User: The target is a MoaF-like domain-containing protein: MDIIGKNFQVQFGETRAILTFQSETTLSFSIKEIEGKAVETSETVQVKLTELRPRLYLVTWKEKNGNTVSQVQDYELGVVYSNWTTPDGELKSLKGTLSKV

The starting nanobody, numbered sequentially along its chain, is: EVQLVESGGRLVRTGGSLRLSCAASGFQFGYYGMGWFRQAPGKEREVVAAIDAGGDTTWHADFVKGRFTISRDNAKNTVYLQMNSLKPEDTAVYYCAASATDTDLSREENYIYWGQGTQVTVSS

Co-folded model of the target and the binder:
Amino acid sequence: MDIIGKNFQVQFGETRAILTFQSETTLSFSIKEIEGKAVETSETVQVKLTELRPRLYLVTWKEKNGNTVSQVQDYELGVVYSNWTTPDGELKSLKGTLSKV
Amino acid sequence: EVQLVESGGRLVRTGGSLRLSCAASGFQFGYYGMGWFRQAPGKEREVVAAIDAGGDTTWHADFVKGRFTISRDNAKNTVYLQMNSLKPEDTAVYYCAASATDTDLSREENYIYWGQGTQVTVSS
Repeated sequence: MDIIGKNFQVQFGETRAILTFQSETTLSFSIKEIEGKAVETSETVQVKLTELRPRLYLVTWKEKNGNTVSQVQDYELGVVYSNWTTPDGELKSLKGTLSKV
Repeated sequence: EVQLVESGGRLVRTGGSLRLSCAASGFQFGYYGMGWFRQAPGKEREVVAAIDAGGDTTWHADFVKGRFTISRDNAKNTVYLQMNSLKPEDTAVYYCAASATDTDLSREENYIYWGQGTQVTVSS
């Protein structure tokens, strides 16, 4: 896979993170901004990665805070769709941009 | 709108116990480390205890170690401070705060959201 080891920025409005696939099963994320506020939080997660088409992936993972994340990442069009479910059951669905850093 | 709302502060006798709660809303609670601070009259505000975003790592100031326990429930967007073996010296306004970093949680300058505080008074 040509995305492994490369840094990609995802941007959902004023929320921004850097994603790096360490392998086909491991993703590191580093959140830089949440709703306009600078932050520094990161985590390495186990992912299930499914290639839907060349350069189009479905990626799912659980976070230590109890969130569940599902993303469709389109590396050809530079678009990401992300669903977050929080431990209290809230669902957030956002569309953002995806670009190589 | 970001809100941190502390509750549970009251008058207790020396040796008593008290649990403080801090209800969080208006921000992505699960991505923030959390801390409890206190300020007694005429004193500087000081960090009491802190916990990382996942709840896996906690820090407690030496003056409360073994007596106070910080915890969080990400399903309820709430952070807690269990306070045991209370002393008159613990009398203060207690503040809940959220940290912009998940490291160096004992550093007050990393905290970007603050509650209004709840008064704890420990009598002889």

Reply: All structures and outcomes here come from prediction rather than measurement, so real binding may differ.

User: What happens with Y32D in the binder's CDR1 together with A100D in CDR3?

Reply: The pair is strongly disfavored by the calculation. In the starting design, binder Y32 rests against target I34 and V39, while A100 makes a backbone-to-backbone hydrogen bond with target E40. The variant cannot be placed reliably on the target. Carboxylates probably suit neither that hydrophobic patch nor its acidic neighbor, though either substitution could be responsible. The start remains the incumbent, the best design so far.

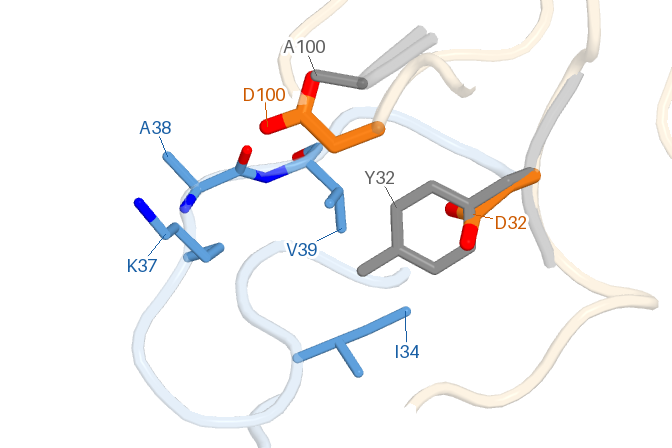
Y32D and A100D are overlaid on the earlier pose, with old side chains gray, new ones orange, and target I34, K37, A38 and V39 blue. Only one of the repeated predictions is pictured each time, with dashes for its possible hydrogen bonds; the text follows the consensus of the predictions, so the two can differ.

User: What about Q28Y in CDR1?

Reply: Predicted binding is essentially unchanged. Binder Q28 touches target I34, and the larger tyrosine also reaches E35 and K92. The wider contact brings no evident benefit, so the incumbent keeps Q28.

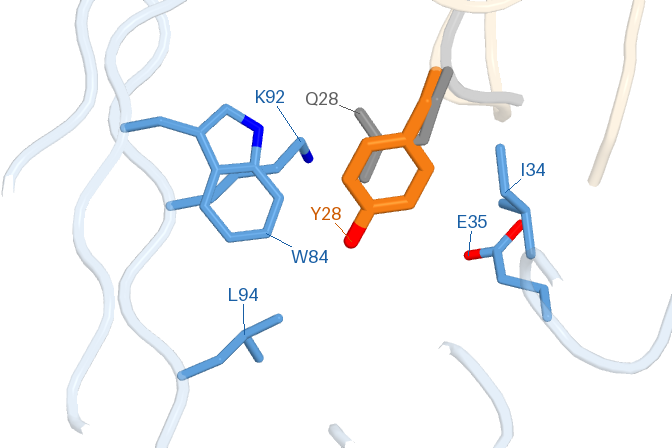
Q28Y is shown with target I34, E35, W84 and K92.

User: How does Y31L, in the same loop, fare?

Reply: It scores far below the incumbent. Binder Y31 lies against target I31, I34 and E63 and hydrogen-bonds to E63, N67 and W84. Leucine is hydrophobic but has neither ring nor hydroxyl, which may explain why no dependable binding mode emerges.

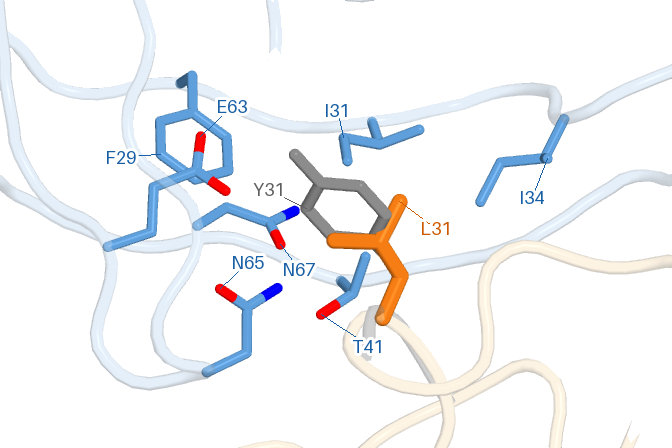
Y31L is superposed on the earlier pose near target I31, I34, E63 and N67.

User: And D102E in CDR3?

Reply: Predicted affinity falls sharply. Binder D102 pairs its backbone with that of target E40 and forms a salt bridge with K64. Glutamate preserves the charge, yet the variant's placement is uncertain. Its extra methylene may fit poorly where the two backbones meet.

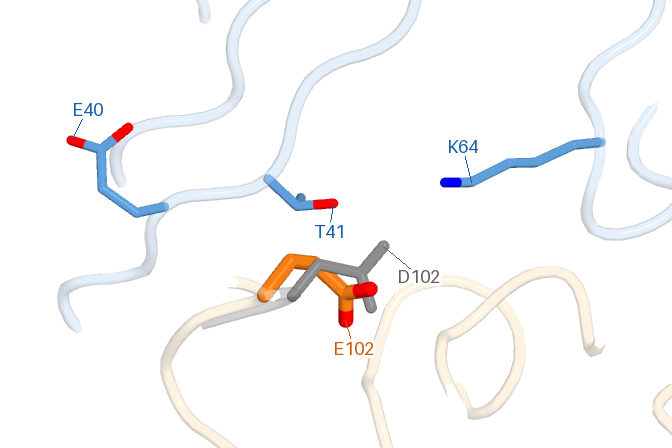
D102E is laid onto the earlier pose beside target E40, T41 and K64.

User: What does G54Q do in CDR2?

Reply: It is computed to be highly unfavorable. Binder G54 only grazes target K64 and N65, but with glutamine there is no well-defined complex. Such light contact explains little; the position may lack room for a side chain or need glycine's backbone freedom.

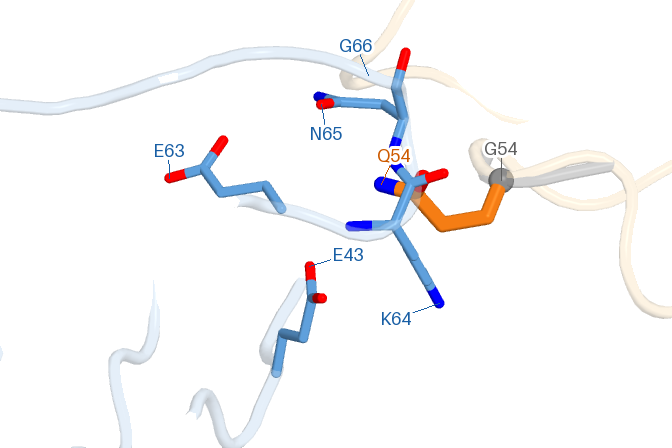
G54Q is overlaid on the earlier pose near target E63, K64, N65 and G66.

User: How does Y31W compare with the incumbent?

Reply: Predicted binding is much weaker. Tryptophan is aromatic, but it is bulkier and probably cannot reproduce tyrosine's hydrogen bonds to target E63, N67 and W84. The variant has no trustworthy pose, suggesting that a ring alone is insufficient.

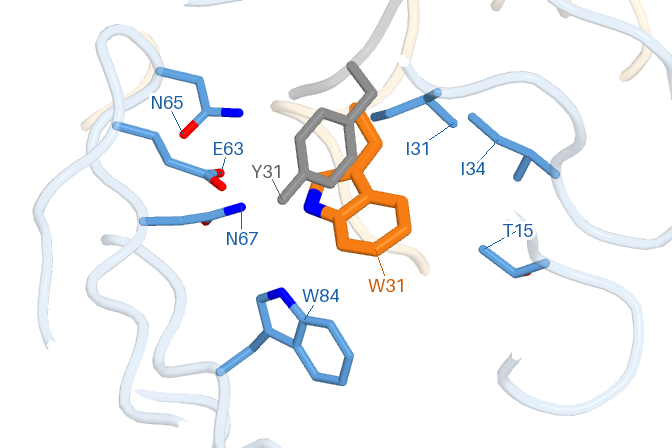
Y31W appears among target I31, I34, E63, N67 and W84.

User: What is the result of G54E?

Reply: The calculation heavily disfavors it. Target K64, which the glycine brushes, might seem a natural partner for glutamate, but no settled pose supports a salt bridge. Since neutral glutamine also fares badly, size or backbone shape is a likelier cause than charge.

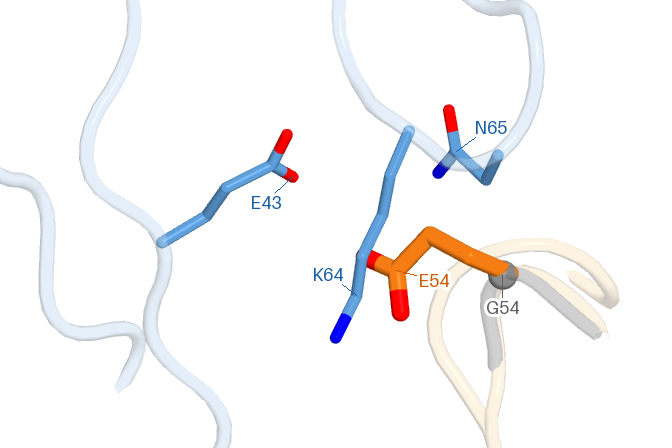
G54E is placed on the earlier pose beside target E43, K64 and N65.

User: And Y31Q?

Reply: This variant scores far below the incumbent, and its position on the target is unresolved. Glutamine can form hydrogen bonds, but lacks the reach of tyrosine and the broad face it presents to target I31 and I34. The site appears to need packing and polar bonding together.

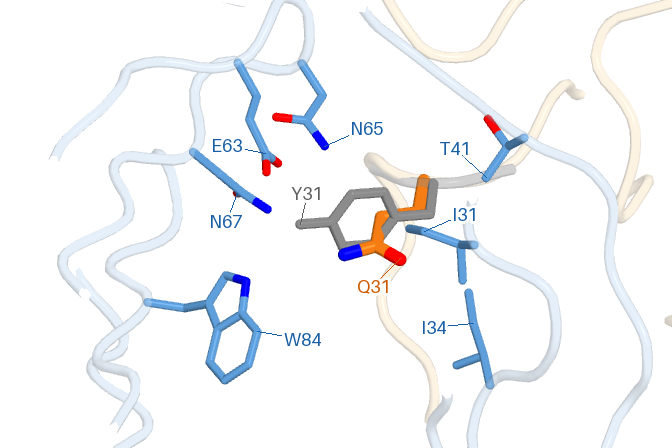
Y31Q is superposed on the earlier pose among target I31, I34, E63, N67 and W84.

User: What follows from R107D in CDR3?

Reply: Predicted affinity rises, and the variant becomes the incumbent. Neither arginine nor aspartate keeps a consistent contact with the target, so the contacts do not explain the gain. The charge reversal could act indirectly, through loop shape or overall electrostatics.

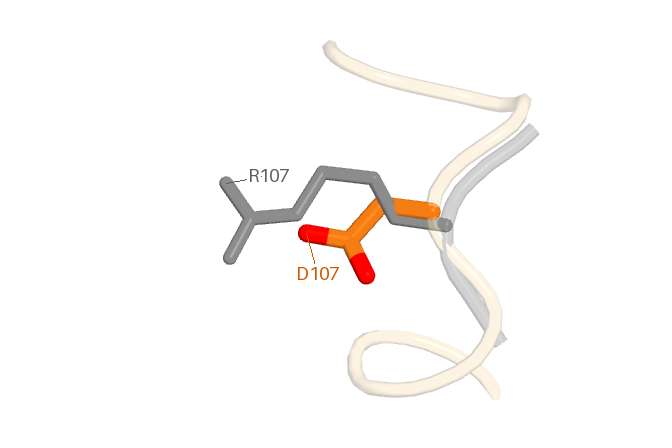
R107D is shown with no target residue near enough to draw.

User: What about Q28P and Y32F together in CDR1?

Reply: The calculation favors the pair, and both join R107D in the incumbent. Binder P28 meets target I34 and E35, where glutamine meets only I34. F32 covers target I34 and V39, where Y32 in the preceding incumbent covers only V39. Elsewhere, binder A100 gains packing against target V39, and binder I112 against target K37. Proline may stiffen the loop and phenylalanine may better suit the nonpolar patch, but their contributions cannot be separated.

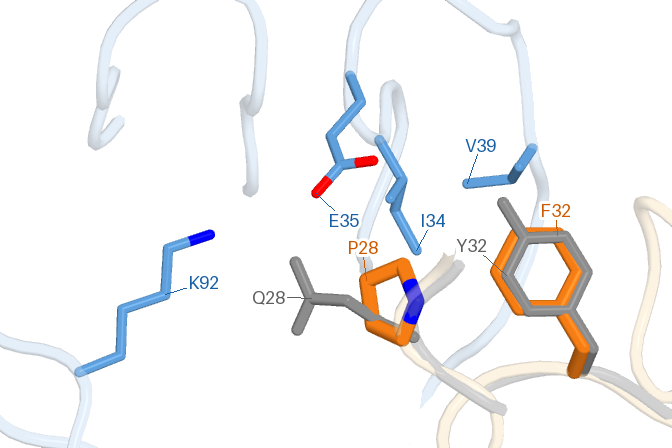
Q28P and Y32F are shown with target I34, E35, V39 and K92.

User: How does Y31V combined with D102N do?

Reply: Predicted binding is far weaker, with no reliable arrangement of the complex. In the incumbent, Y31 hydrogen-bonds to target E63 and N67, which a valine side chain cannot do. Asparagine removes the charge from binder D102, which here pairs with the target's E40 backbone and leans on T41. Earlier variants make the lost tyrosine a plausible cause, but the effect of D102N is unknown.

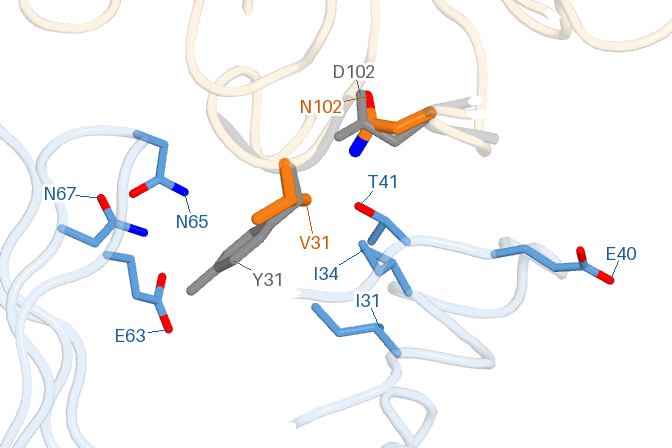
Y31V and D102N are overlaid on the earlier pose near target I31, I34, E40, T41 and E63.

User: And P28G in CDR1 with D56E in CDR2?

Reply: Together they are computed to be very unfavorable. Glycine gives up proline's contacts with target I34 and E35, while binder E56 packs against target K64, which D56 only skims. Lost packing and a looser CDR1 may outweigh that new contact, although D56E could also carry a cost.

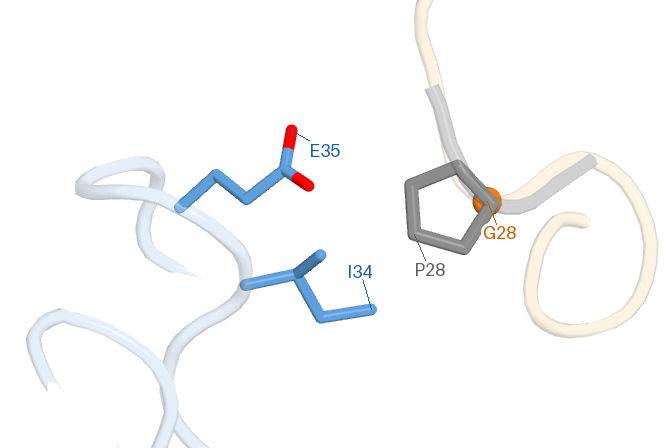
P28G is shown beside target I34 and E35.

User: What does A53T in CDR2 do?

Reply: It scores above the incumbent and is carried forward. Binder A53 just reaches target N65, whereas threonine lightly touches T41, K64 and N65. It may fill a little space at the edge of the interface, though contacts this faint are only a tentative explanation.

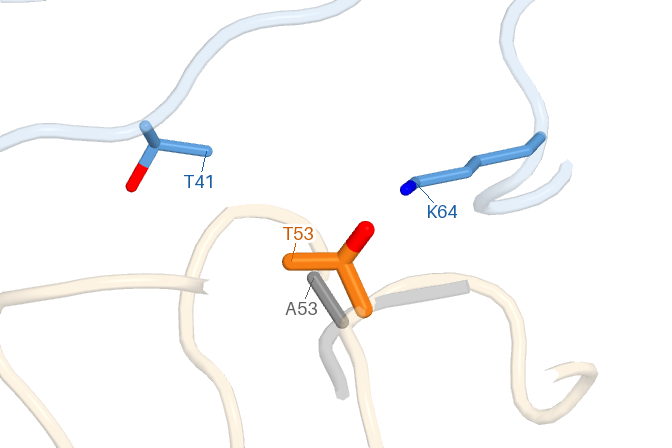
A53T appears next to target T41 and K64.

User: How about P28L with Y31I?

Reply: Predicted affinity falls steeply. Binder L28 contacts target W84 and K92 instead of proline's partners I34 and E35. The new isoleucine retains packing with target I31 and I34 and a backbone hydrogen bond to T41, but loses the packing on E63 and the hydrogen bonds to E63, N67 and W84. Added contacts, from binder N74 to target P87 and binder T101 to target E40, do not compensate. The missing polar network is a likely cause, though neither substitution is isolated.

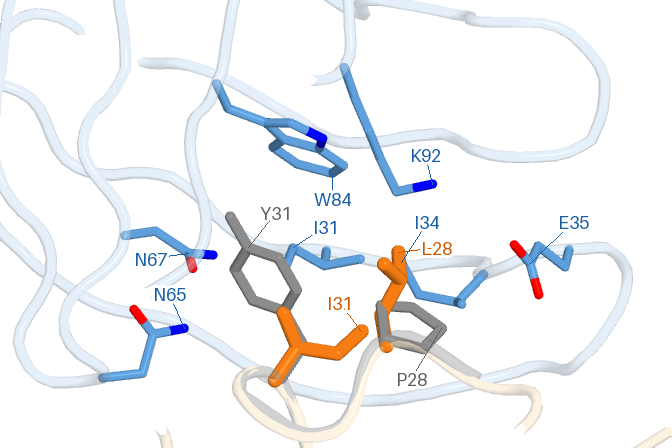
P28L and Y31I are shown with target I31, I34, E35, W84 and K92.

User: What happens when Y31W is paired with G54D?

Reply: The combination is strongly disfavored by the calculation and yields no convincing pose. It replaces both the tyrosine bonded to target E63, N67 and W84 and the glycine beside target K64 and N65. Y31W is already costly alone, and G54D does not rescue it.

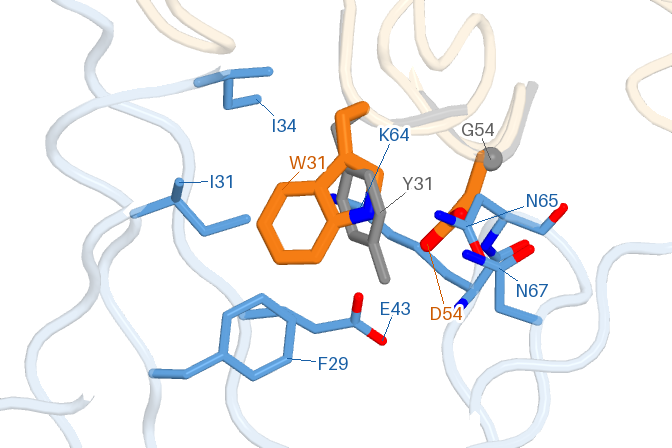
Y31W and G54D are laid onto the earlier pose near target I31, I34, K64, N65 and N67.

User: And D102S?

Reply: It scores about level with the incumbent, which keeps D102. Serine preserves the backbone pairing with target E40 and the packing on T41, and trades a hydrogen bond to the target's S42 backbone for one to the E40 backbone. In this setting, a short polar side chain seems sufficient without a negative charge.

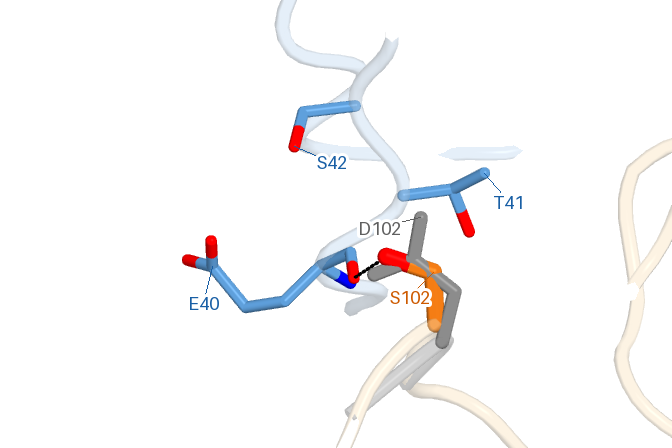
D102S is shown with target E40, T41 and S42.

User: Which design is best overall?

Reply: The one carrying Q28P, Y32F, A53T and R107D scores far above the start and has a confidently predicted interface. Its sequence is: EVQLVESGGRLVRTGGSLRLSCAASGFPFGYFGMGWFRQAPGKEREVVAAIDTGGDTTWHADFVKGRFTISRDNAKNTVYLQMNSLKPEDTAVYYCAASATDTDLSDEENYIYWGQGTQVTVSS

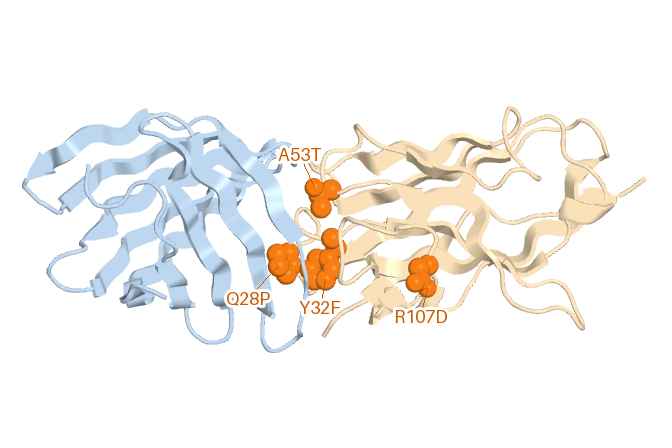
The whole final complex shows the target in pale blue and the binder in pale orange, with substituted side chains as orange spheres.

User: What does this target want from a binder?

Reply: The predictions favor a CDR1 built around Y31, which combines packing on target I31 and I34 with hydrogen bonds to E63, N67 and W84. Beside it, nonpolar P28 and F32 are favored as a pair, covering target I34, E35 and V39.

In CDR3, binder A100 and D102 pair with the target's E40 backbone, and position 102 does best with a short polar residue, aspartate or serine. Aspartate is preferred to arginine at binder position 107, despite having no steady contact. In CDR2, the calculation favors threonine at 53 and glycine at 54.

Other modelled contacts support these, though no variant probes them: binder D52 forms a salt bridge with target K64, binder G30 and N74 hydrogen-bond to target N65, binder A75 rests on target P87, and binder I112 and Y113 lie against target K37.

The predictions argue against replacing Y31, putting glutamine or glutamate at 54, or lengthening D102 to glutamate. They also disfavor the pairs Y32D with A100D and P28G with D56E.